# Reading mutations at an antibody–toxin interface

The starting design is an antibody Fv set against a helical face and neighbouring strand of a Streptococcus RelE/ParE family toxin, from a type II toxin-antitoxin system.

Target: MDRYKVELAPEVFEQIQSIKNYITVVLQSLVNADRTVERIFDDLERLELFPERGFDADEKVGVQLSKHVKSRGISISKGSYLAFYTIKEDEKLVYVTHLVSSKSDYASLFKL

Starting design: VH: EVQLVESGGGLVKPGGSLKLSCAASGFTFSDYKMSWVRQTPEKRLEWVAMITTSFNLEYYPDSVKGRFTISRDNAKNTLYLQMSSLRSEDTAMYYCAREEHGVGFDYWGQGTLVTVSS VL: DIQMTQSPASQSASLGESVTITCLASQTVDNELAWYQQKPGKSPQLLIYAASNLFDGVPSRFSGSGSGTKFSFKISSLQAEDFVSYYCQQYDELPYTFGGGTKLEIK

Predicted starting complex, target first:
Amino acid sequence: MDRYKVELAPEVFEQIQSIKNYITVVLQSLVNADRTVERIFDDLERLELFPERGFDADEKVGVQLSKHVKSRGISISKGSYLAFYTIKEDEKLVYVTHLVSSKSDYASLFKL
Amino acid sequence: EVQLVESGGGLVKPGGSLKLSCAASGFTFSDYKMSWVRQTPEKRLEWVAMITTSFNLEYYPDSVKGRFTISRDNAKNTLYLQMSSLRSEDTAMYYCAREEHGVGFDYWGQGTLVTVSS
Amino acid sequence: DIQMTQSPASQSASLGESVTITCLASQTVDNELAWYQQKPGKSPQLLIYAASNLFDGVPSRFSGSGSGTKFSFKISSLQAEDFVSYYCQQYDELPYTFGGGTKLEIK
Repeated sequence: MDRYKVELAPEVFEQIQSIKNYITVVLQSLVNADRTVERIFDDLERLELFPERGFDADEKVGVQLSKHVKSRGISISKGSYLAFYTIKEDEKLVYVTHLVSSKSDYASLFKL
Repeated sequence: EVQLVESGGGLVKPGGSLKLSCAASGFTFSDYKMSWVRQTPEKRLEWVAMITTSFNLEYYPDSVKGRFTISRDNAKNTLYLQMSSLRSEDTAMYYCAREEHGVGFDYWGQGTLVTVSS
Repeated sequence: DIQMTQSPASQSASLGESVTITCLASQTVDNELAWYQQKPGKSPQLLIYAASNLFDGVPSRFSGSGSGTKFSFKISSLQAEDFVSYYCQQYDELPYTFGGGTKLEIK
């Protein structure tokens, strides 16, 4: 069984912090913020196993998210978010490039 | 054969500190979440710390947060628990436990006894 | 925090009987529920994970069922070595929490 290491782009850390801040401040629930962040990290670490199962992220978004490799995606935190990632098989590395709300117009954020 | 061997337990006075170690063998240590679980004299089991794999995140219940620090050295296949500001209610057998996602704690060490007493 | 209420705290039974132990969670834990056996002087050992799956090497007389908040653990045809302690544990969300345990005693 091949096991991968998972790394996060800096922008993903920023998005997780933004999610935490929104739930803490706007929804006034530190408990739910902590639980959501814990679920997000746990779901992202699950990519250590069978990361090839993810859907085609470029097709879902409508643009190429990474210049050199096809991006894949998974649903995160019981469907609240989508994570997009790439796989470097020769390094056994999963690199998470994006984390977006599943209900946002995330495709428009990548078009220029 | 998965083996987990704890050490470093002993008698310590309230307010004192102690560092536990857990030597792991028989598996790729860096691939697994690791936890410390304690069992009180009343036989209650309490999870007290976890450290994750890729992100190296540390989690604690409120009862020990700020007083205990879990860490791992993947090159030495060793898990640690640094305990400080110890209280009598921290008296317990401390177990090192391996966690696989979706399974829970599949392997446990034999434990090391920590006694906090005046 | 998710409270795990395990019952009974102790139970007497005879060789060859069947027993059922229950755990109630204060909120849903889906199927992320484990059962452990602990012999005197030993560490806990995993018997059942994901509510109903037998861990490797565990005899088929052990079984688990349930989902959500109500879980059952059954030992069919009790053998002498089964008269020890048992714990449930949820691993759905942190902090992980255990039931209070059940000590099984021979009549």

H: and L: mark heavy- and light-chain residues, numbered sequentially along each chain; unprefixed residues are the target's. Every structure and effect here is a computer prediction, with no laboratory measurement behind it.

In CDR-H2, H:Phe55 rests against Val6, Leu8, Phe41, Leu44 and Glu45, while H:Thr52, H:Thr53 and H:Ser54 share hydrogen bonds to Glu45 and Glu48. Salt bridges join H:Lys33 to Asp42, H:Asp31 and H:Glu100 to Arg3, and L:Glu93 to Arg35. Each mutant is compared with the parent, the best design so far.

## H:p.Asp31Tyr/H:p.Thr53Tyr

This mutant is a far poorer predicted binder, with no reliable pose. In the parent, H:Asp31 pairs with Arg3 and H:Thr53 hydrogen-bonds to Glu48. Lost charge or added bulk could be responsible, but the two effects cannot be separated.

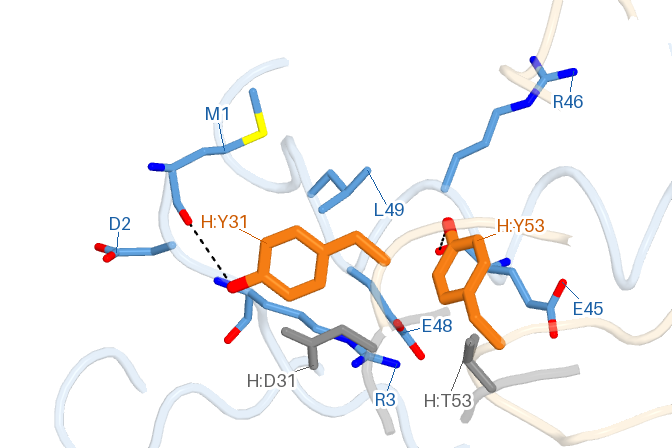
H:p.Asp31Tyr/H:p.Thr53Tyr near Arg3, Glu45 and Glu48, with old side chains gray, new ones orange and target residues blue. These views use one predicted model apiece and draw its polar contacts as dashes; the description keeps to bonds found in a majority of the models.

## H:p.Lys33Glu/H:p.Phe55Tyr

A much weaker binder is expected, and its placement is uncertain. The first mutation puts an acid where lysine paired with Asp42; the second brings a hydroxyl to a largely hydrophobic patch. Either could be costly.

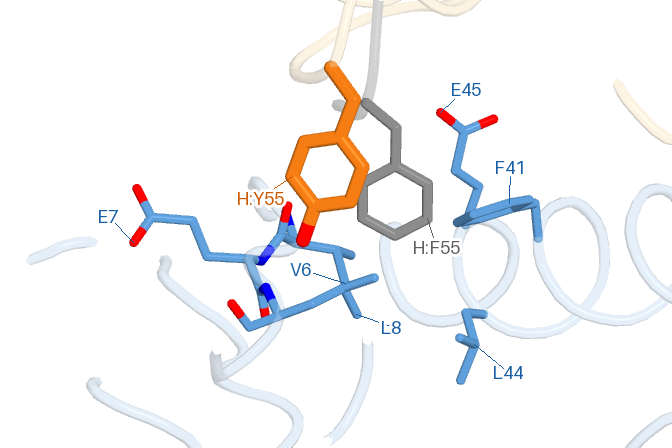
H:p.Phe55Tyr, laid onto the parent's pose, among Val6, Leu8, Phe41 and Leu44.

## H:p.Leu57Phe

This mutation makes a far poorer predicted binder. H:Leu57 lies against Phe41, where an aromatic ring may fit less well, though the mutant's pose is too uncertain to confirm that.

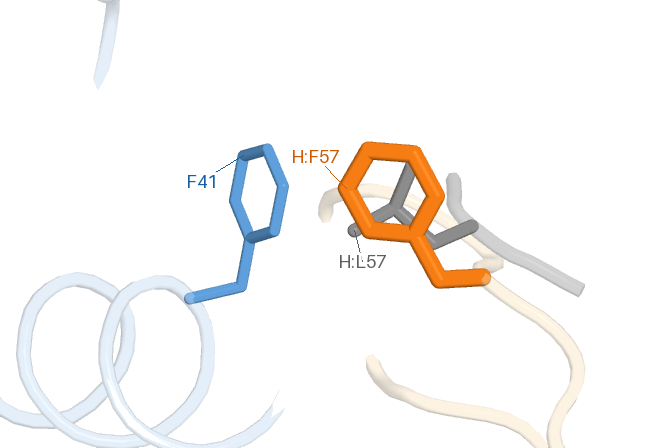
H:p.Leu57Phe beside Phe41.

## H:p.His101Arg

The mutant is a better predicted binder and becomes the parent. Histidine in CDR-H3 hydrogen-bonds to Arg46 and packs against it. Arginine keeps the packing and adds a salt bridge to Asp42, which apparently outweighs having two positive charges close together.

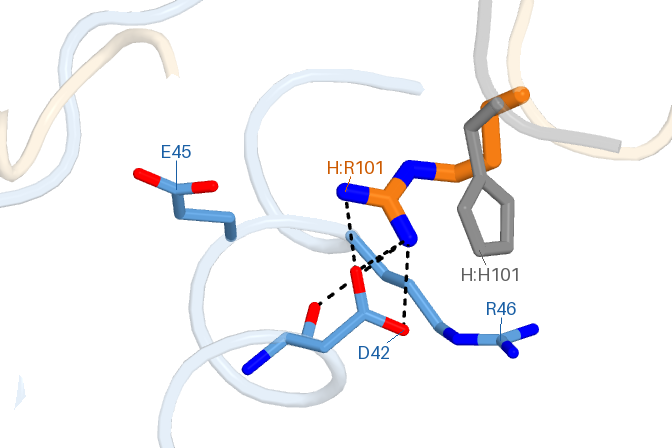
H:p.His101Arg with Asp42, Glu45 and Arg46.

## L:p.Leu94Tyr

Predicted binding is essentially unchanged, so the parent stays. Both residues pack against Glu38, and tyrosine adds a hydrogen bond to Asp42 and a backbone one to Arg35. New salt bridges appear elsewhere too, yet these extra contacts bring no clear benefit.

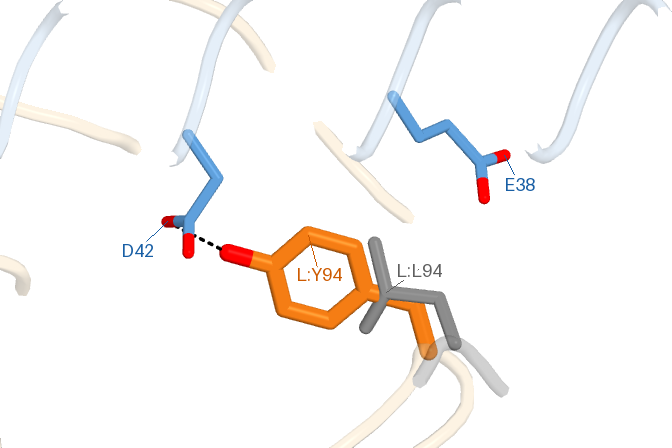
L:p.Leu94Tyr beside Glu38 and Asp42.

## H:p.Glu58Ile/L:p.Leu94Tyr

Together these give a much poorer predicted binder. L:Tyr94 again contacts Glu38 and Asp42, and was neutral alone, which points to H:Ile58 or the combination. Neither residue at H:58 consistently touches the target, so the contacts leave the loss unexplained.

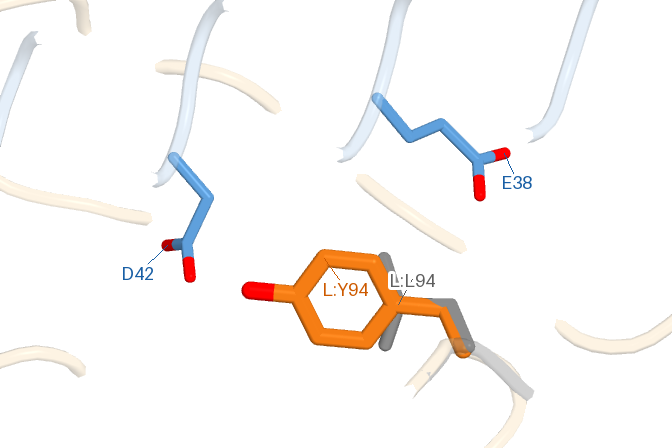
The L:p.Leu94Tyr mutation of this pair, with Glu38 and Asp42.

## H:p.Lys33Thr

This mutant is expected to be a far weaker binder. The salt bridge to Asp42 disappears, and the short, neutral threonine makes no lasting target contact. Lysine's reach and charge appear important even with H:Arg101 present.

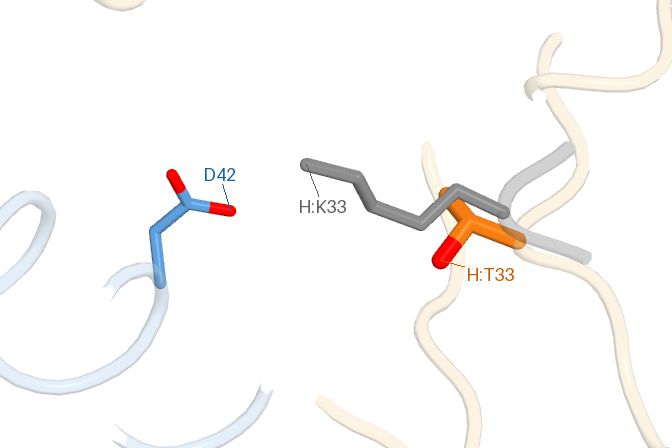
H:p.Lys33Thr opposite Asp42.

## H:p.Leu57Pro

Proline yields a far poorer predicted binder that cannot be placed with confidence. It removes the leucine that meets Phe41 and constrains the backbone. Together with the phenylalanine result, this suggests that leucine's particular shape suits the site.

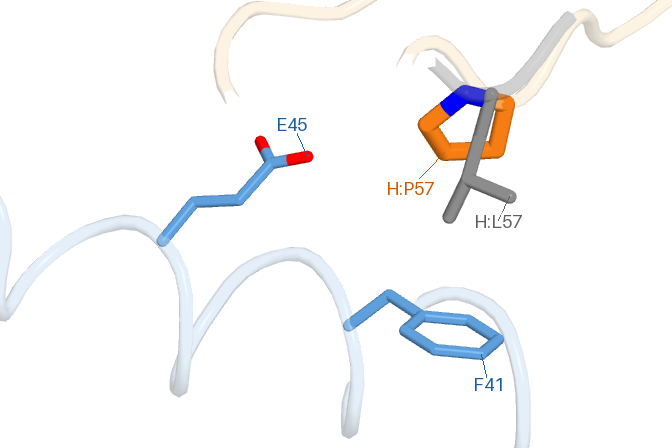
H:p.Leu57Pro near Phe41 and Glu45.

## H:p.Ser54Gln

A weaker binder is expected here. Glutamine keeps serine's hydrogen bonds to Glu48 and the Val6 backbone and reaches further, to Tyr4 and Lys5, but its own backbone no longer bonds to Glu48. A small residue may fit better between strand and helix.

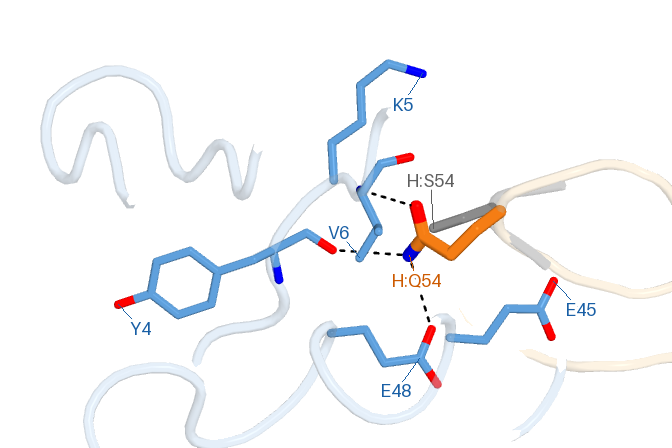
H:p.Ser54Gln among Tyr4, Lys5, Val6, Glu45 and Glu48.

## H:p.Ser54Tyr/H:p.Glu100Gln

The pair is a much poorer predicted binder, lacking a dependable pose. Tyrosine is bulkier still at the serine site, while glutamine removes the charge that pairs H:Glu100 with Arg3. Crowding would fit the previous result, but both mutations may contribute.

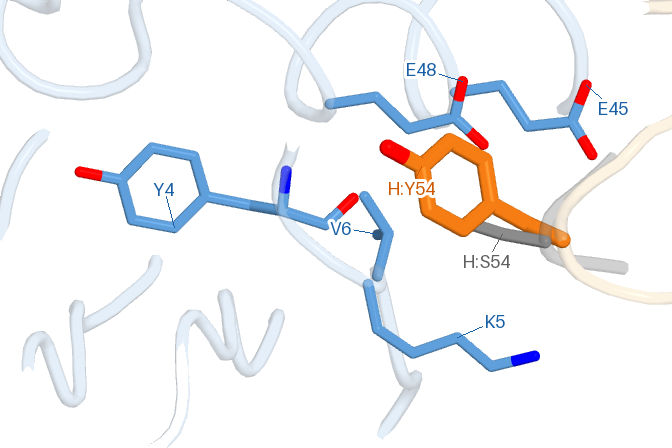
H:p.Ser54Tyr, laid onto the parent's pose, near Val6, Glu45 and Glu48.

## H:p.Lys33Ile/H:p.Arg101His

This combination is expected to be a far weaker binder, and the model cannot settle its position. It removes both side chains that form salt bridges with Asp42, consistent with the earlier single mutations at these positions.

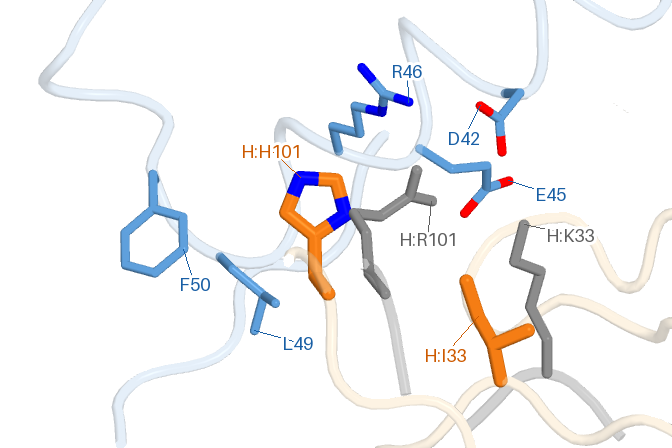
H:p.Lys33Ile/H:p.Arg101His near Asp42, Glu45 and Arg46.

## L:p.Glu32Tyr/L:p.Pro95Arg

The result is a better predicted binder, and both mutations carry forward. L:Glu32 gives up the salt bridge it makes to Arg46 in the parent, and tyrosine finds no steady partner. L:Arg95 replaces a noncontacting proline and pairs with Glu38, despite the like charge of nearby Arg35. H:Arg101 also gains a bridge to Glu45. The new ion pairs plausibly help, though neither mutation is tested alone.

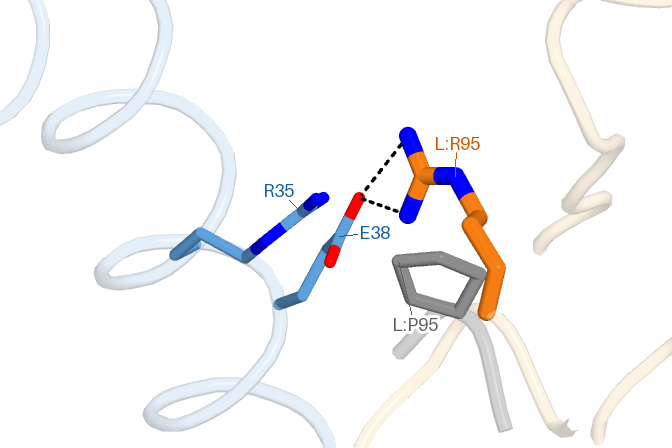
L:p.Pro95Arg with Arg35 and Glu38.

## H:p.Leu57Phe/H:p.Phe105Leu

This mutant is a poorer predicted binder. H:Phe57 packs against Phe41 as leucine does, and H:105 has no regular target contact before or after. The loss is milder than with H:p.Leu57Phe alone, but the parent also differs, and the contacts offer no clear cause.

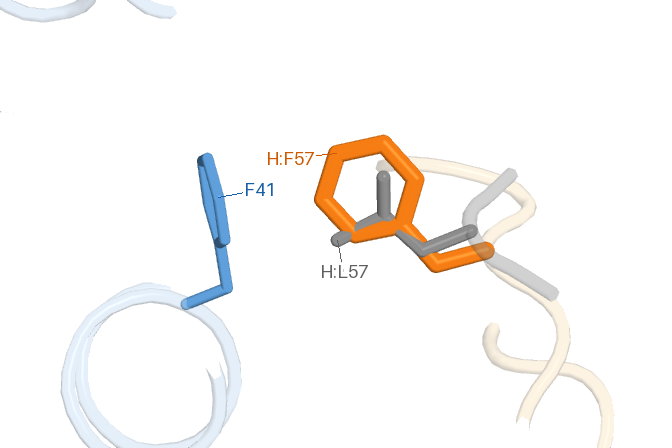
H:p.Leu57Phe in this double mutant, beside Phe41.

## H:p.Phe55Met/H:p.Arg101Tyr

A far weaker binder is expected, with no trustworthy pose. Flexible methionine replaces the ring on the hydrophobic patch, and neutral tyrosine cannot reproduce arginine's salt bridges to Asp42 and Glu45. Their separate costs are unknown.

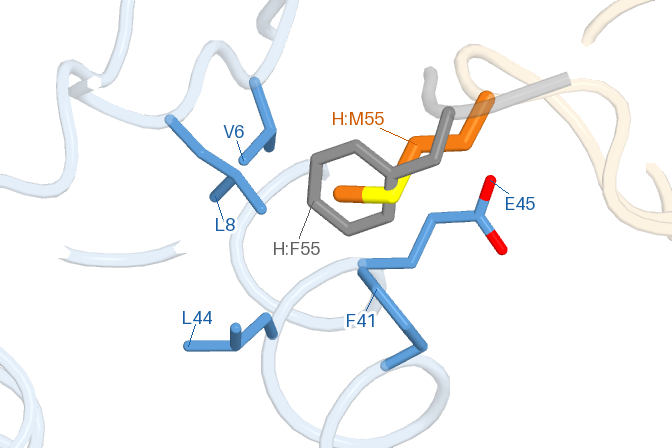
H:p.Phe55Met among Val6, Leu8, Phe41 and Leu44.

## H:p.Tyr59Val/H:p.Gly102Asp

This mutant is expected to be a stronger binder and replaces the parent. Valine keeps tyrosine's packing against Glu38, which H:Leu57 now touches too. H:Asp102 forms a salt bridge to Arg46 where glycine had no steady contact, perhaps easing the repulsion between Arg46 and H:Arg101. The gain belongs to the pair, since neither is isolated.

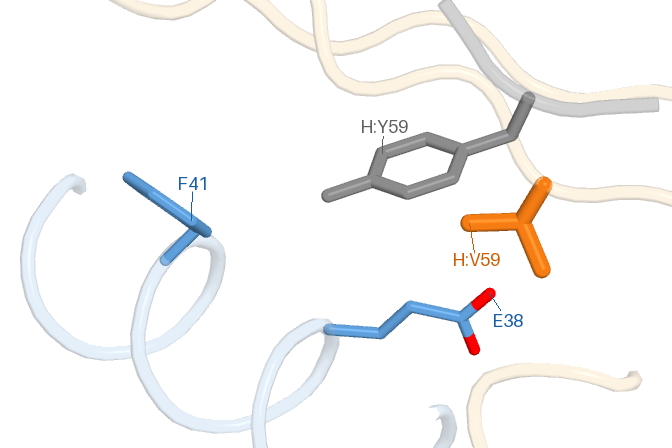
H:p.Tyr59Val near Glu38 and Phe41.

## The best design

Carrying H:p.Tyr59Val/H:p.His101Arg/H:p.Gly102Asp and L:p.Glu32Tyr/L:p.Pro95Arg, the best design is a far better predicted binder than the start, with a confidently modelled interface.

Final design: VH: EVQLVESGGGLVKPGGSLKLSCAASGFTFSDYKMSWVRQTPEKRLEWVAMITTSFNLEVYPDSVKGRFTISRDNAKNTLYLQMSSLRSEDTAMYYCAREERDVGFDYWGQGTLVTVSS VL: DIQMTQSPASQSASLGESVTITCLASQTVDNYLAWYQQKPGKSPQLLIYAASNLFDGVPSRFSGSGSGTKFSFKISSLQAEDFVSYYCQQYDELRYTFGGGTKLEIK

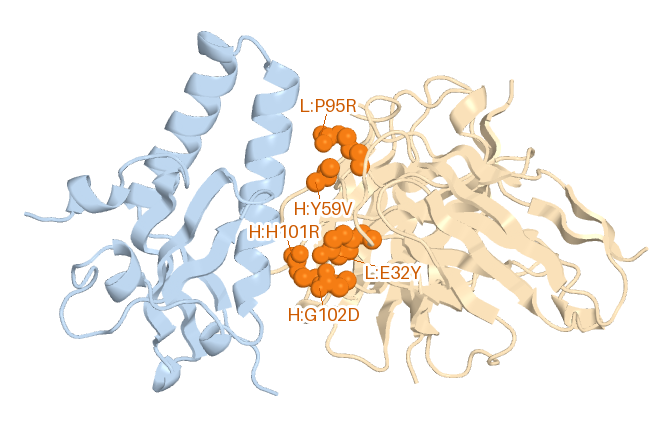
The final complex, with the target pale blue, the binder pale orange and side chains that differ from the start as orange spheres.

## What this target wants from a binder

The predictions favor long, positive side chains facing the acidic helix. The clearest cases are H:Lys33 at Asp42 and H:Arg101 at Asp42 and Glu45. L:Arg95 at Glu38 and the acidic H:Asp102 at Arg46 extend this charge matching, although each arrives with a second mutation.

They also favor keeping H:Phe55 on the Val6, Leu8, Phe41 and Leu44 patch, small polar residues at H:53 and H:54 near Glu45 and Glu48, leucine at H:57, and the acid H:Asp31 at Arg3. Of these, only H:54 and H:57 are tested singly.

The changes to avoid are loss of positive charge opposite Asp42, larger residues at H:54, and phenylalanine or proline at H:57. Extra contacts alone do not ensure stronger predicted binding, and even a position without steady target contact, such as H:58, may be costly to change.